A tryptophan on one helix of the target, a bacterial HIT domain-containing protein, lies beside an exposed strand at the site addressed by this 78-residue minibinder. All structures and binding outcomes here were computed, and none was measured.

Target sequence: MRRLWAPWRLEWIKESSQGVKDCFLCDMLNDSPENERENLLLYRGEAAFLVMNRYPYTNGHLMVAPKRHLRDMMQLDAKEWAEIGLLTQVGLEALKNTISPQGFNLGWNLGRLSGAGLEDHLHQHIVPRWDGDTNFMPVVGQTRVISQDLWECYDLVKKEIDSLRIPSEPGGA

Starting binder: MQIQLTIRDPENLEARAKLLRAKLEELAEGSSDVEVYMEYIYDDDDDDDDDDDGDGLDVQINAYSDAAVRRFFEIMAR

Computed backbone of the complex, before any changes:
């Protein structure tokens, strides 16, 4: 039995516990568009958005979330599900075309796992994978080196997303 | 590609599992491009608050095509 492990949730909570009382994702959405790059925001849809994780599990770790502050995936309406699916495909395509992962994990953490933090705002993880990426543990301790790779990765992925034709509805031209 | 769901909500675990199982059975029905695995996760650490951090559900979906991933989101949207 392979248990799903979500270390990205624990690392995020630890890093932001001092400054996040309400919701980190809502703060990003309400922030000025001029801070898009500093917030790592990649795409803002009608009902959902795509963002790069500042503390990635692997290089290019993305998140897709509804704009509504929801805790439970069963509360998502059909428009939110459709746009989360669309933005997931956009993220997967952009990552494939920029950093060439060998595979992906899509992950959701539902319910309370560890304590305070981001569990109140539902989000899906998109985690790129390569063979031998088991050295992911040093990522937190090497955040500054990854932060330089992070911003370079953001710029690459953002440029690719800007070049994609993203329909207003799934399956559109 | 793997789609992984981890649910930690012991108060509603059976109801969530039933609803999710129905959707995942639809996803897998007649399809050779997806495999679905569901396993219960039991909390065995201690009982200081076993209803909150207790039993859960681990779901793994192996999707062998982009179409399978799209179908997952379409089914979840219903």

The binder's first strand paired through backbone hydrogen bonds with the target stretch from F104 to R112, while its second helix lay against target W81. Each variant was built on the running best, initially this starting design, and compared with it. Replacements always refer to the binder.

The first variant combined R16→N, F73→R and M76→F. R16 had formed a salt bridge with target D72, F73 had nestled among target W81, I84, G85, T88 and Q124, and M76 had touched target M73 and W81. The result was a large predicted loss, with no reliable pose. Putting a charge into a mostly nonpolar pocket was a plausible cause, though any of the three could have contributed.

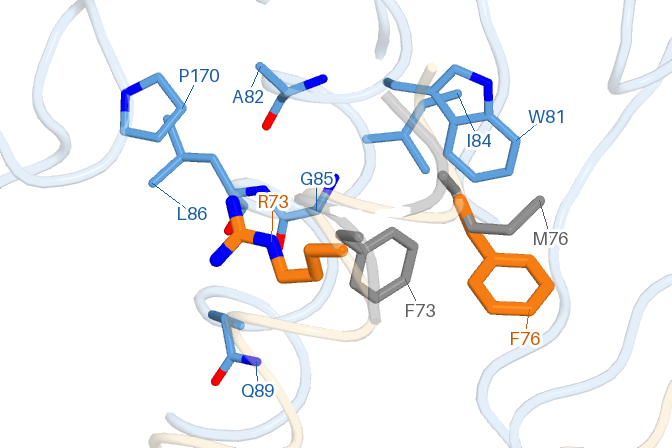
F73→R and M76→F laid onto the earlier pose near target W81, I84 and G85, with old side chains gray, new ones orange and target residues blue. These views use one predicted model apiece and draw its polar contacts as dashes; some don't hold up in repeat predictions, and the text doesn't count them.

D52→E lengthened an acidic loop residue that grazed target R112. Predicted binding was essentially unchanged. E52 kept no lasting target contact, suggesting that the original touch mattered little.

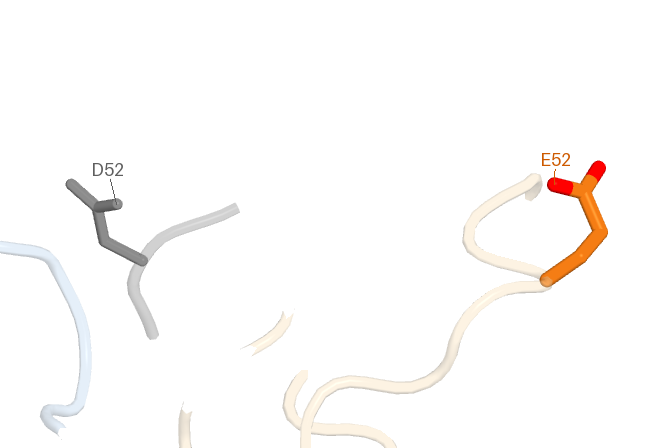
D52→E with the old binder laid onto the new pose, and no target residue close enough to draw.

I3→V shortened a first-strand side chain resting on target L106. This brought a predicted loss. V3 still reached that leucine, but binder M1 no longer did, and binder Q4 lost its backbone hydrogen bond to target W108. Isoleucine's extra carbon probably helped seat the whole strand.

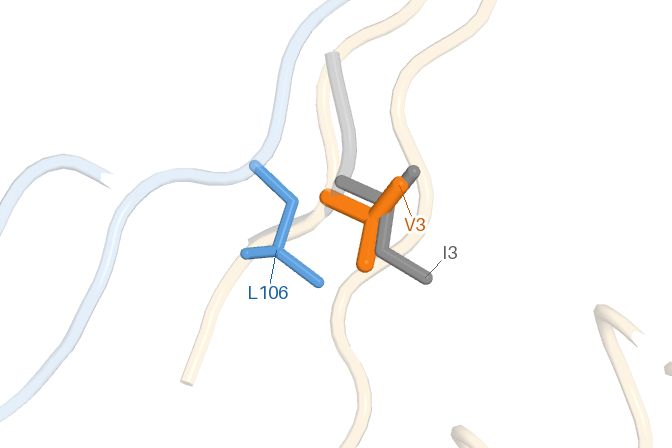
I3→V beside target L106.

F73→Q changed only the residue in the pocket beside target W81. The predicted loss was large, and the binder could not be placed with confidence. Glutamine is neutral but polar, and presumably could not replace a broad aromatic ring against those nonpolar walls.

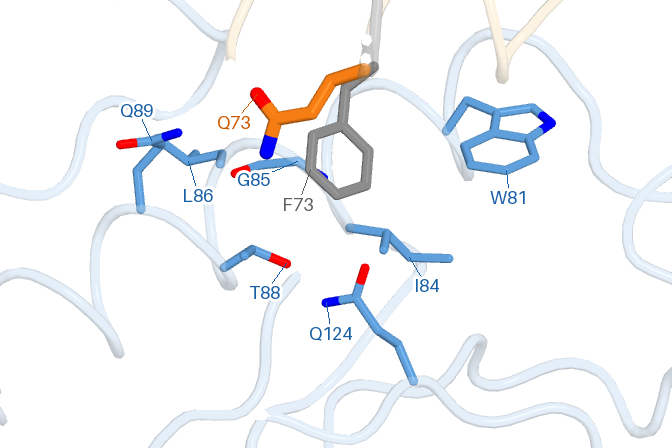
F73→Q laid onto the earlier pose near target W81, I84, T88 and Q124.

I7→L, E39→H and A77→W came together. I7 had leaned on target L110 and A77 on target W81, while E39 had no regular partner. A large predicted loss followed, again without a dependable pose. Tryptophan may have been too bulky where alanine met the target, but its effect was not isolated.

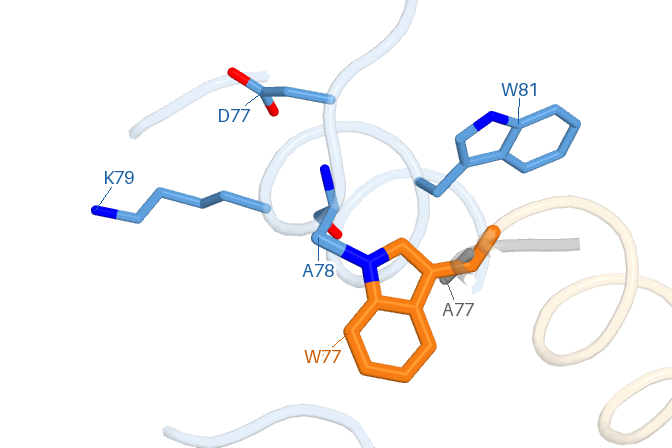
A77→W near target A78, K79 and W81.

E39→Q removed the charge from that second-strand position, which had been free of the target. The prediction stayed level. The pose shifted and Q39 touched target R2, a contact that apparently added little.

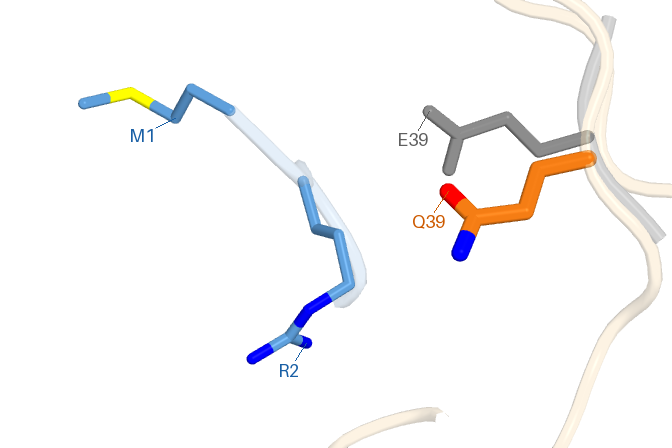
E39→Q near target M1 and R2.

D66→R reversed the charge of a second-helix residue that formed a salt bridge with target K96. Neither a gain nor a loss was predicted. In a shifted pose, R66 hydrogen-bonded to target Q89, lay against it and L92, and formed a salt bridge with target E93. With both charges nearby on the target, one pairing may simply have substituted for another.

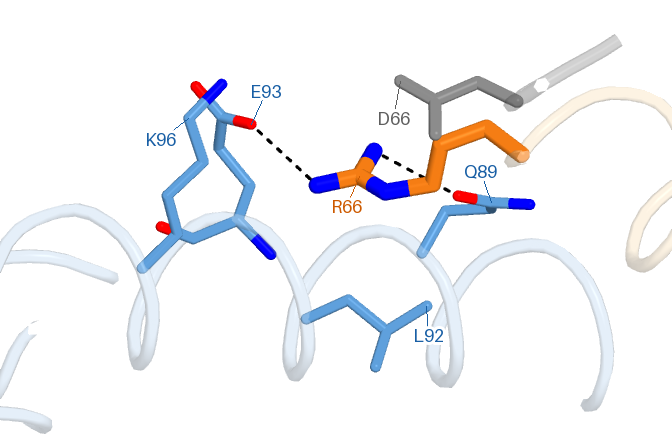
D66→R among target Q89, L92, E93 and K96.

The next variant carried M1→E, R8→E and A77→I. M1 had packed against target L92, F104 and L106, R8 had made backbone hydrogen bonds with target L110 and R112, and A77 had touched target W81. It gave a predicted loss and no trustworthy pose. A carboxylate in methionine's oily surroundings, or crowding at position 77, could have been responsible.

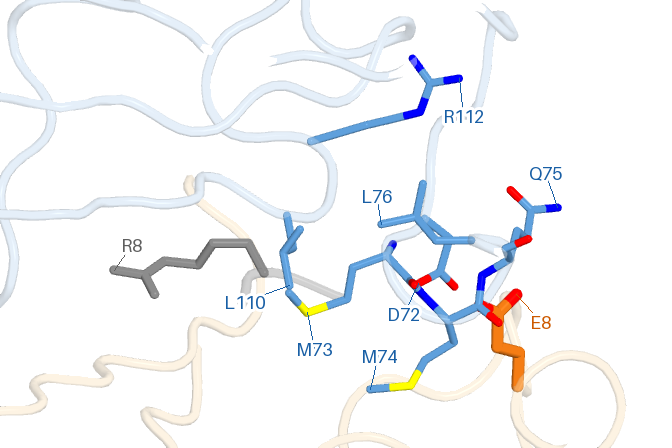
R8→E laid onto the earlier pose near target D72, L110 and R112.

D9→Y, P10→M and R16→F altered two loop residues lacking steady target contacts and the first-helix arginine paired with target D72. The outcome was a predicted gain, and this variant became the running best. Y9 lay against target R112, M10 against target D72, and F16 against target M73 and M74. Aromatic rings pack well on methionine and along arginine, so the added contact surface probably outweighed the lost salt bridge. The credit belonged to the three jointly.

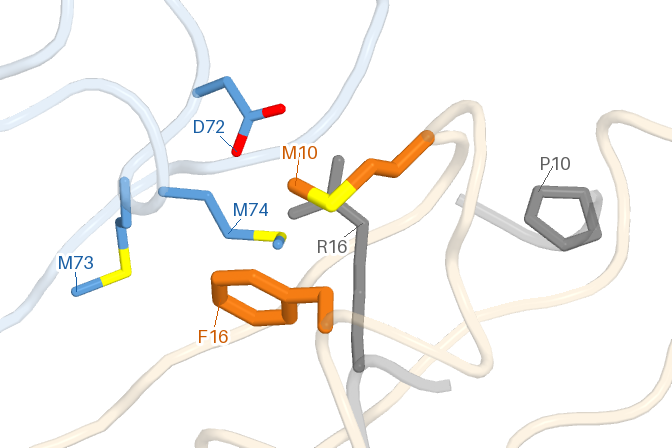
R16→F and P10→M near target D72, M73 and M74.

D58→P changed a third-strand residue with no persistent target contact. A loss was predicted, even though binder F16 now reached target L110. P58 made no lasting contact either, leaving the result unexplained by the interface. Proline lacks a backbone amide hydrogen and may have disturbed the binder's own sheet.

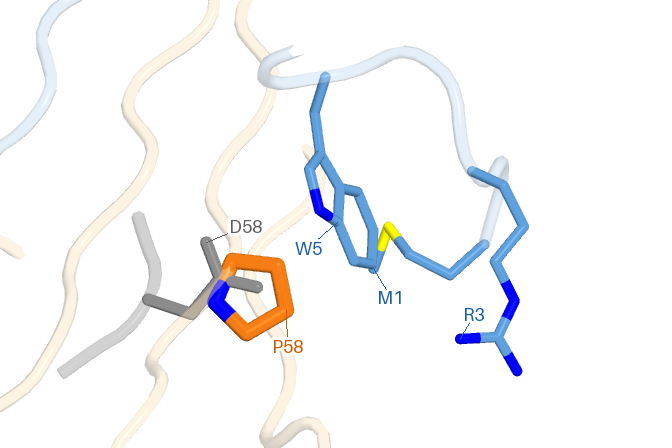
D58→P near target M1, R3 and W5.

R70→Q replaced a second-helix arginine lying against target Q89. It produced a large predicted gain and was carried forward. Q70 only brushed target Q89 and G171, and binder D66 lost its salt bridge to target K96. However, binder M10 and F16 now packed against target L110, and binder F73 reached target L106. Removing the long, charged side chain may have let the nonpolar surfaces settle together.

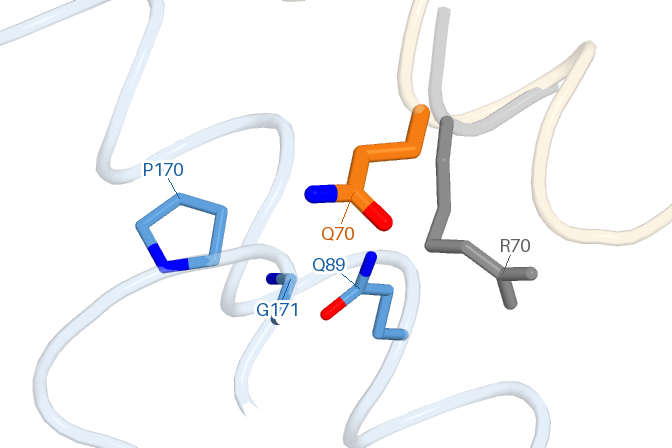
R70→Q near target Q89, P170 and G171.

Q4→F, I7→V and F73→Y were tried together. Q4 had made backbone hydrogen bonds with target L106 and W108, I7 had touched target L110, and F73 had filled the pocket beside target W81. A predicted gain made this the running best. F4 kept the backbone bonds and packed against target N105, V7 still met target L110, and binder A77 gained contact with target A78. Y73 no longer touched target L106 but stayed in the pocket and hydrogen-bonded to target Q124. Unlike arginine or glutamine, tyrosine offered a polar group while preserving the ring, which may have helped, although its share of the gain was unknown.

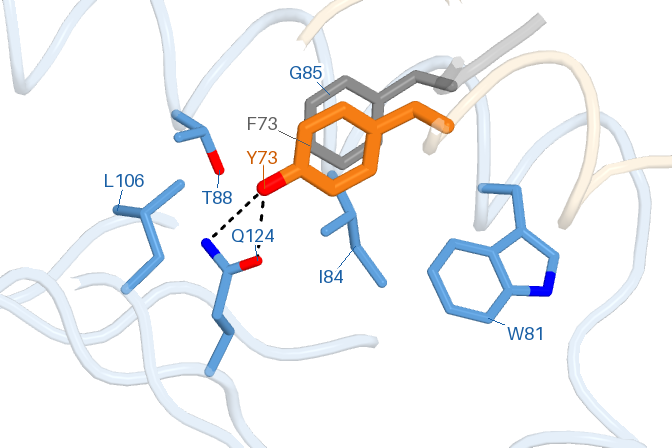
F73→Y among target W81, I84, T88 and Q124.

T6→N changed a strand residue that touched target R9 and made backbone hydrogen bonds with target W108 and L110. Predicted binding held steady. N6 kept those bonds and exchanged the R9 contact for a hydrogen bond to target N109, apparently an even trade.

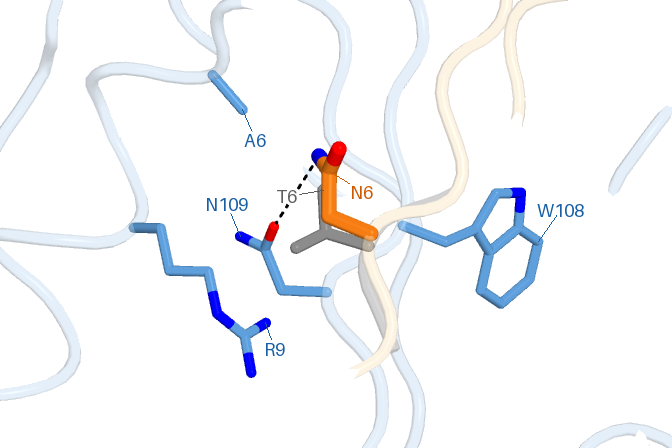
T6→N near target R9, W108 and N109.

L5→I, T6→N and D66→L followed. L5 had packed against target M73 and W108, T6 had paired with the target strand, and D66 by now had no steady partner. The prediction hardly moved. I5 touched target W108 and L110, N6 retained the pairing, and L66 stayed clear of the target. Binder Y73 gained a hydrogen bond to target T88 while binder M10 lost contact with target G111, small changes that may have balanced out.

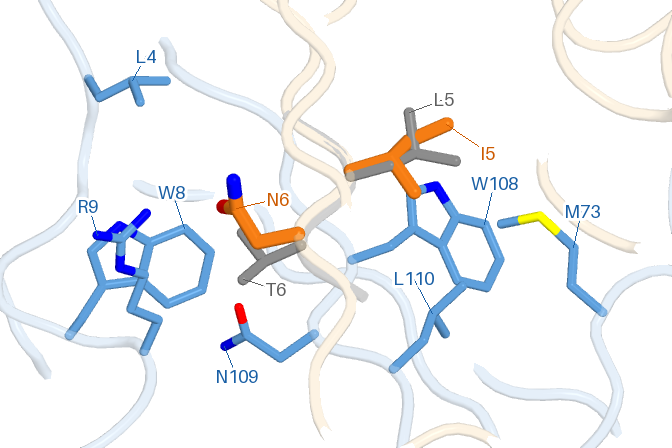
T6→N and L5→I near target M73, W108 and L110.

T6→N was also combined with D51→P and D52→E, pairing the strand replacement with changes to two loop residues that had no stable target contact. No real difference was predicted. N6 preserved the backbone bonds, and the loop remained uninvolved, which probably explained its tolerance of proline.

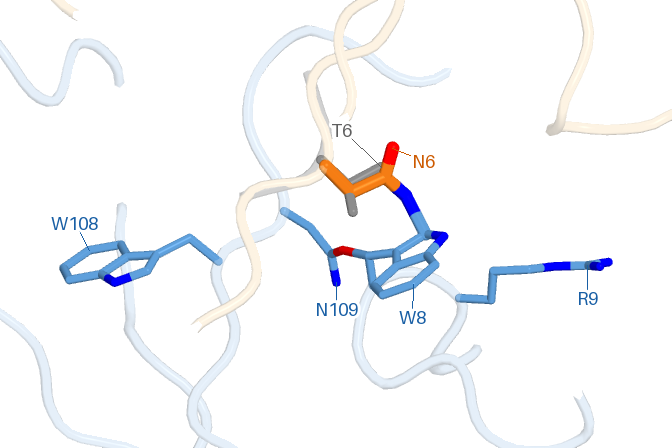
T6→N near target W8, R9, W108 and N109.

Another variant joined L5→I and T6→N on the pairing strand with L19→E, at a first-helix residue touching target M74. It came out about even in predicted binding. I5 again met target W108 and L110, N6 kept its backbone bonds, and binder M10 lost target G111. E19 still touched target M74, perhaps through its carbon stem with the charge left exposed.

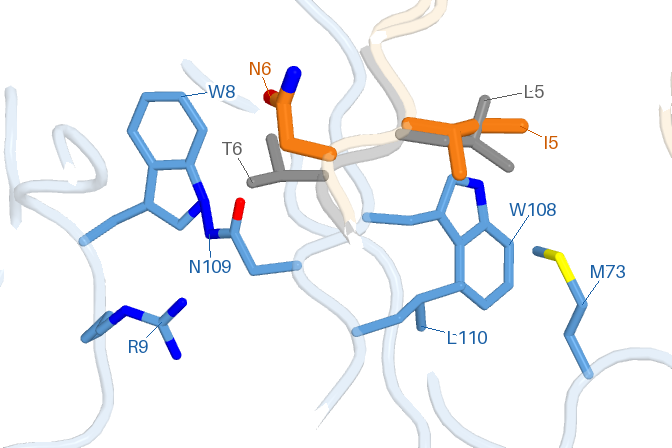
T6→N and L5→I near target R9, M73, W108 and L110.

L5→I and T6→N were then accompanied by Q70→V, at a position now without a consistent target contact. Predicted binding was much as before. I5 touched only target W108, N6 maintained the pairing, and V70 found no partner. This suggested that the earlier gain at position 70 came from removing arginine more than from adding glutamine.

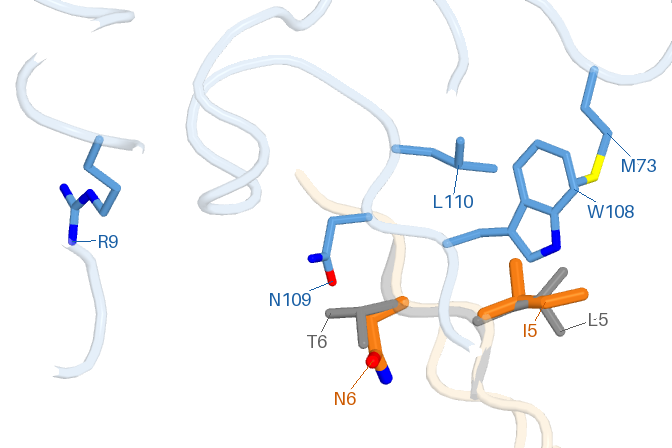
T6→N and L5→I near target M73, W108, N109 and L110.

The best design overall carried Q4→F, I7→V, D9→Y, P10→M, R16→F, R70→Q and F73→Y. It showed a large predicted gain over the start, with a confidently modelled interface.

Final binder: MQIFLTVRYMENLEAFAKLLRAKLEELAEGSSDVEVYMEYIYDDDDDDDDDDDGDGLDVQINAYSDAAVQRFYEIMAR

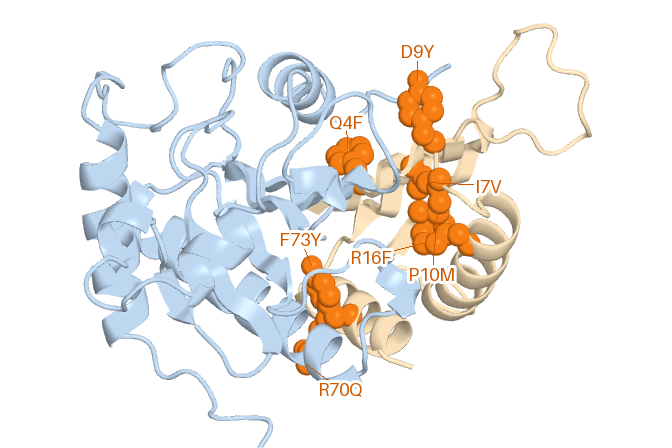
The final complex, with the target pale blue, the binder pale orange and side chains that differ from the start as orange spheres.

For this target, the predictions favored a binder strand paired by its backbone with target L106, W108, L110 and R112. Nonpolar side chains at binder positions 1, 3, 5 and 7 covered that strand, with isoleucine preferred to valine at 3, while position 6 accepted threonine or asparagine. An aromatic ring at binder position 73 suited the pocket beside target W81, flanked by binder M76 and a small A77. Binder Y9, M10 and F16 were favored as a group, covering target R112, L110, M73 and M74, and F4 against target N105 belonged to another favorable set. Position 70 did best with a shorter, neutral residue.

The predictions disfavored glutamine at binder position 73, arginine at 70 and proline within the strand at 58. Arginine at 73, glutamate at 1 and bulk at 77 were also suspect, although each appeared only in combinations. New contacts at the rim, from binder positions 39 and 66, brought no predicted benefit.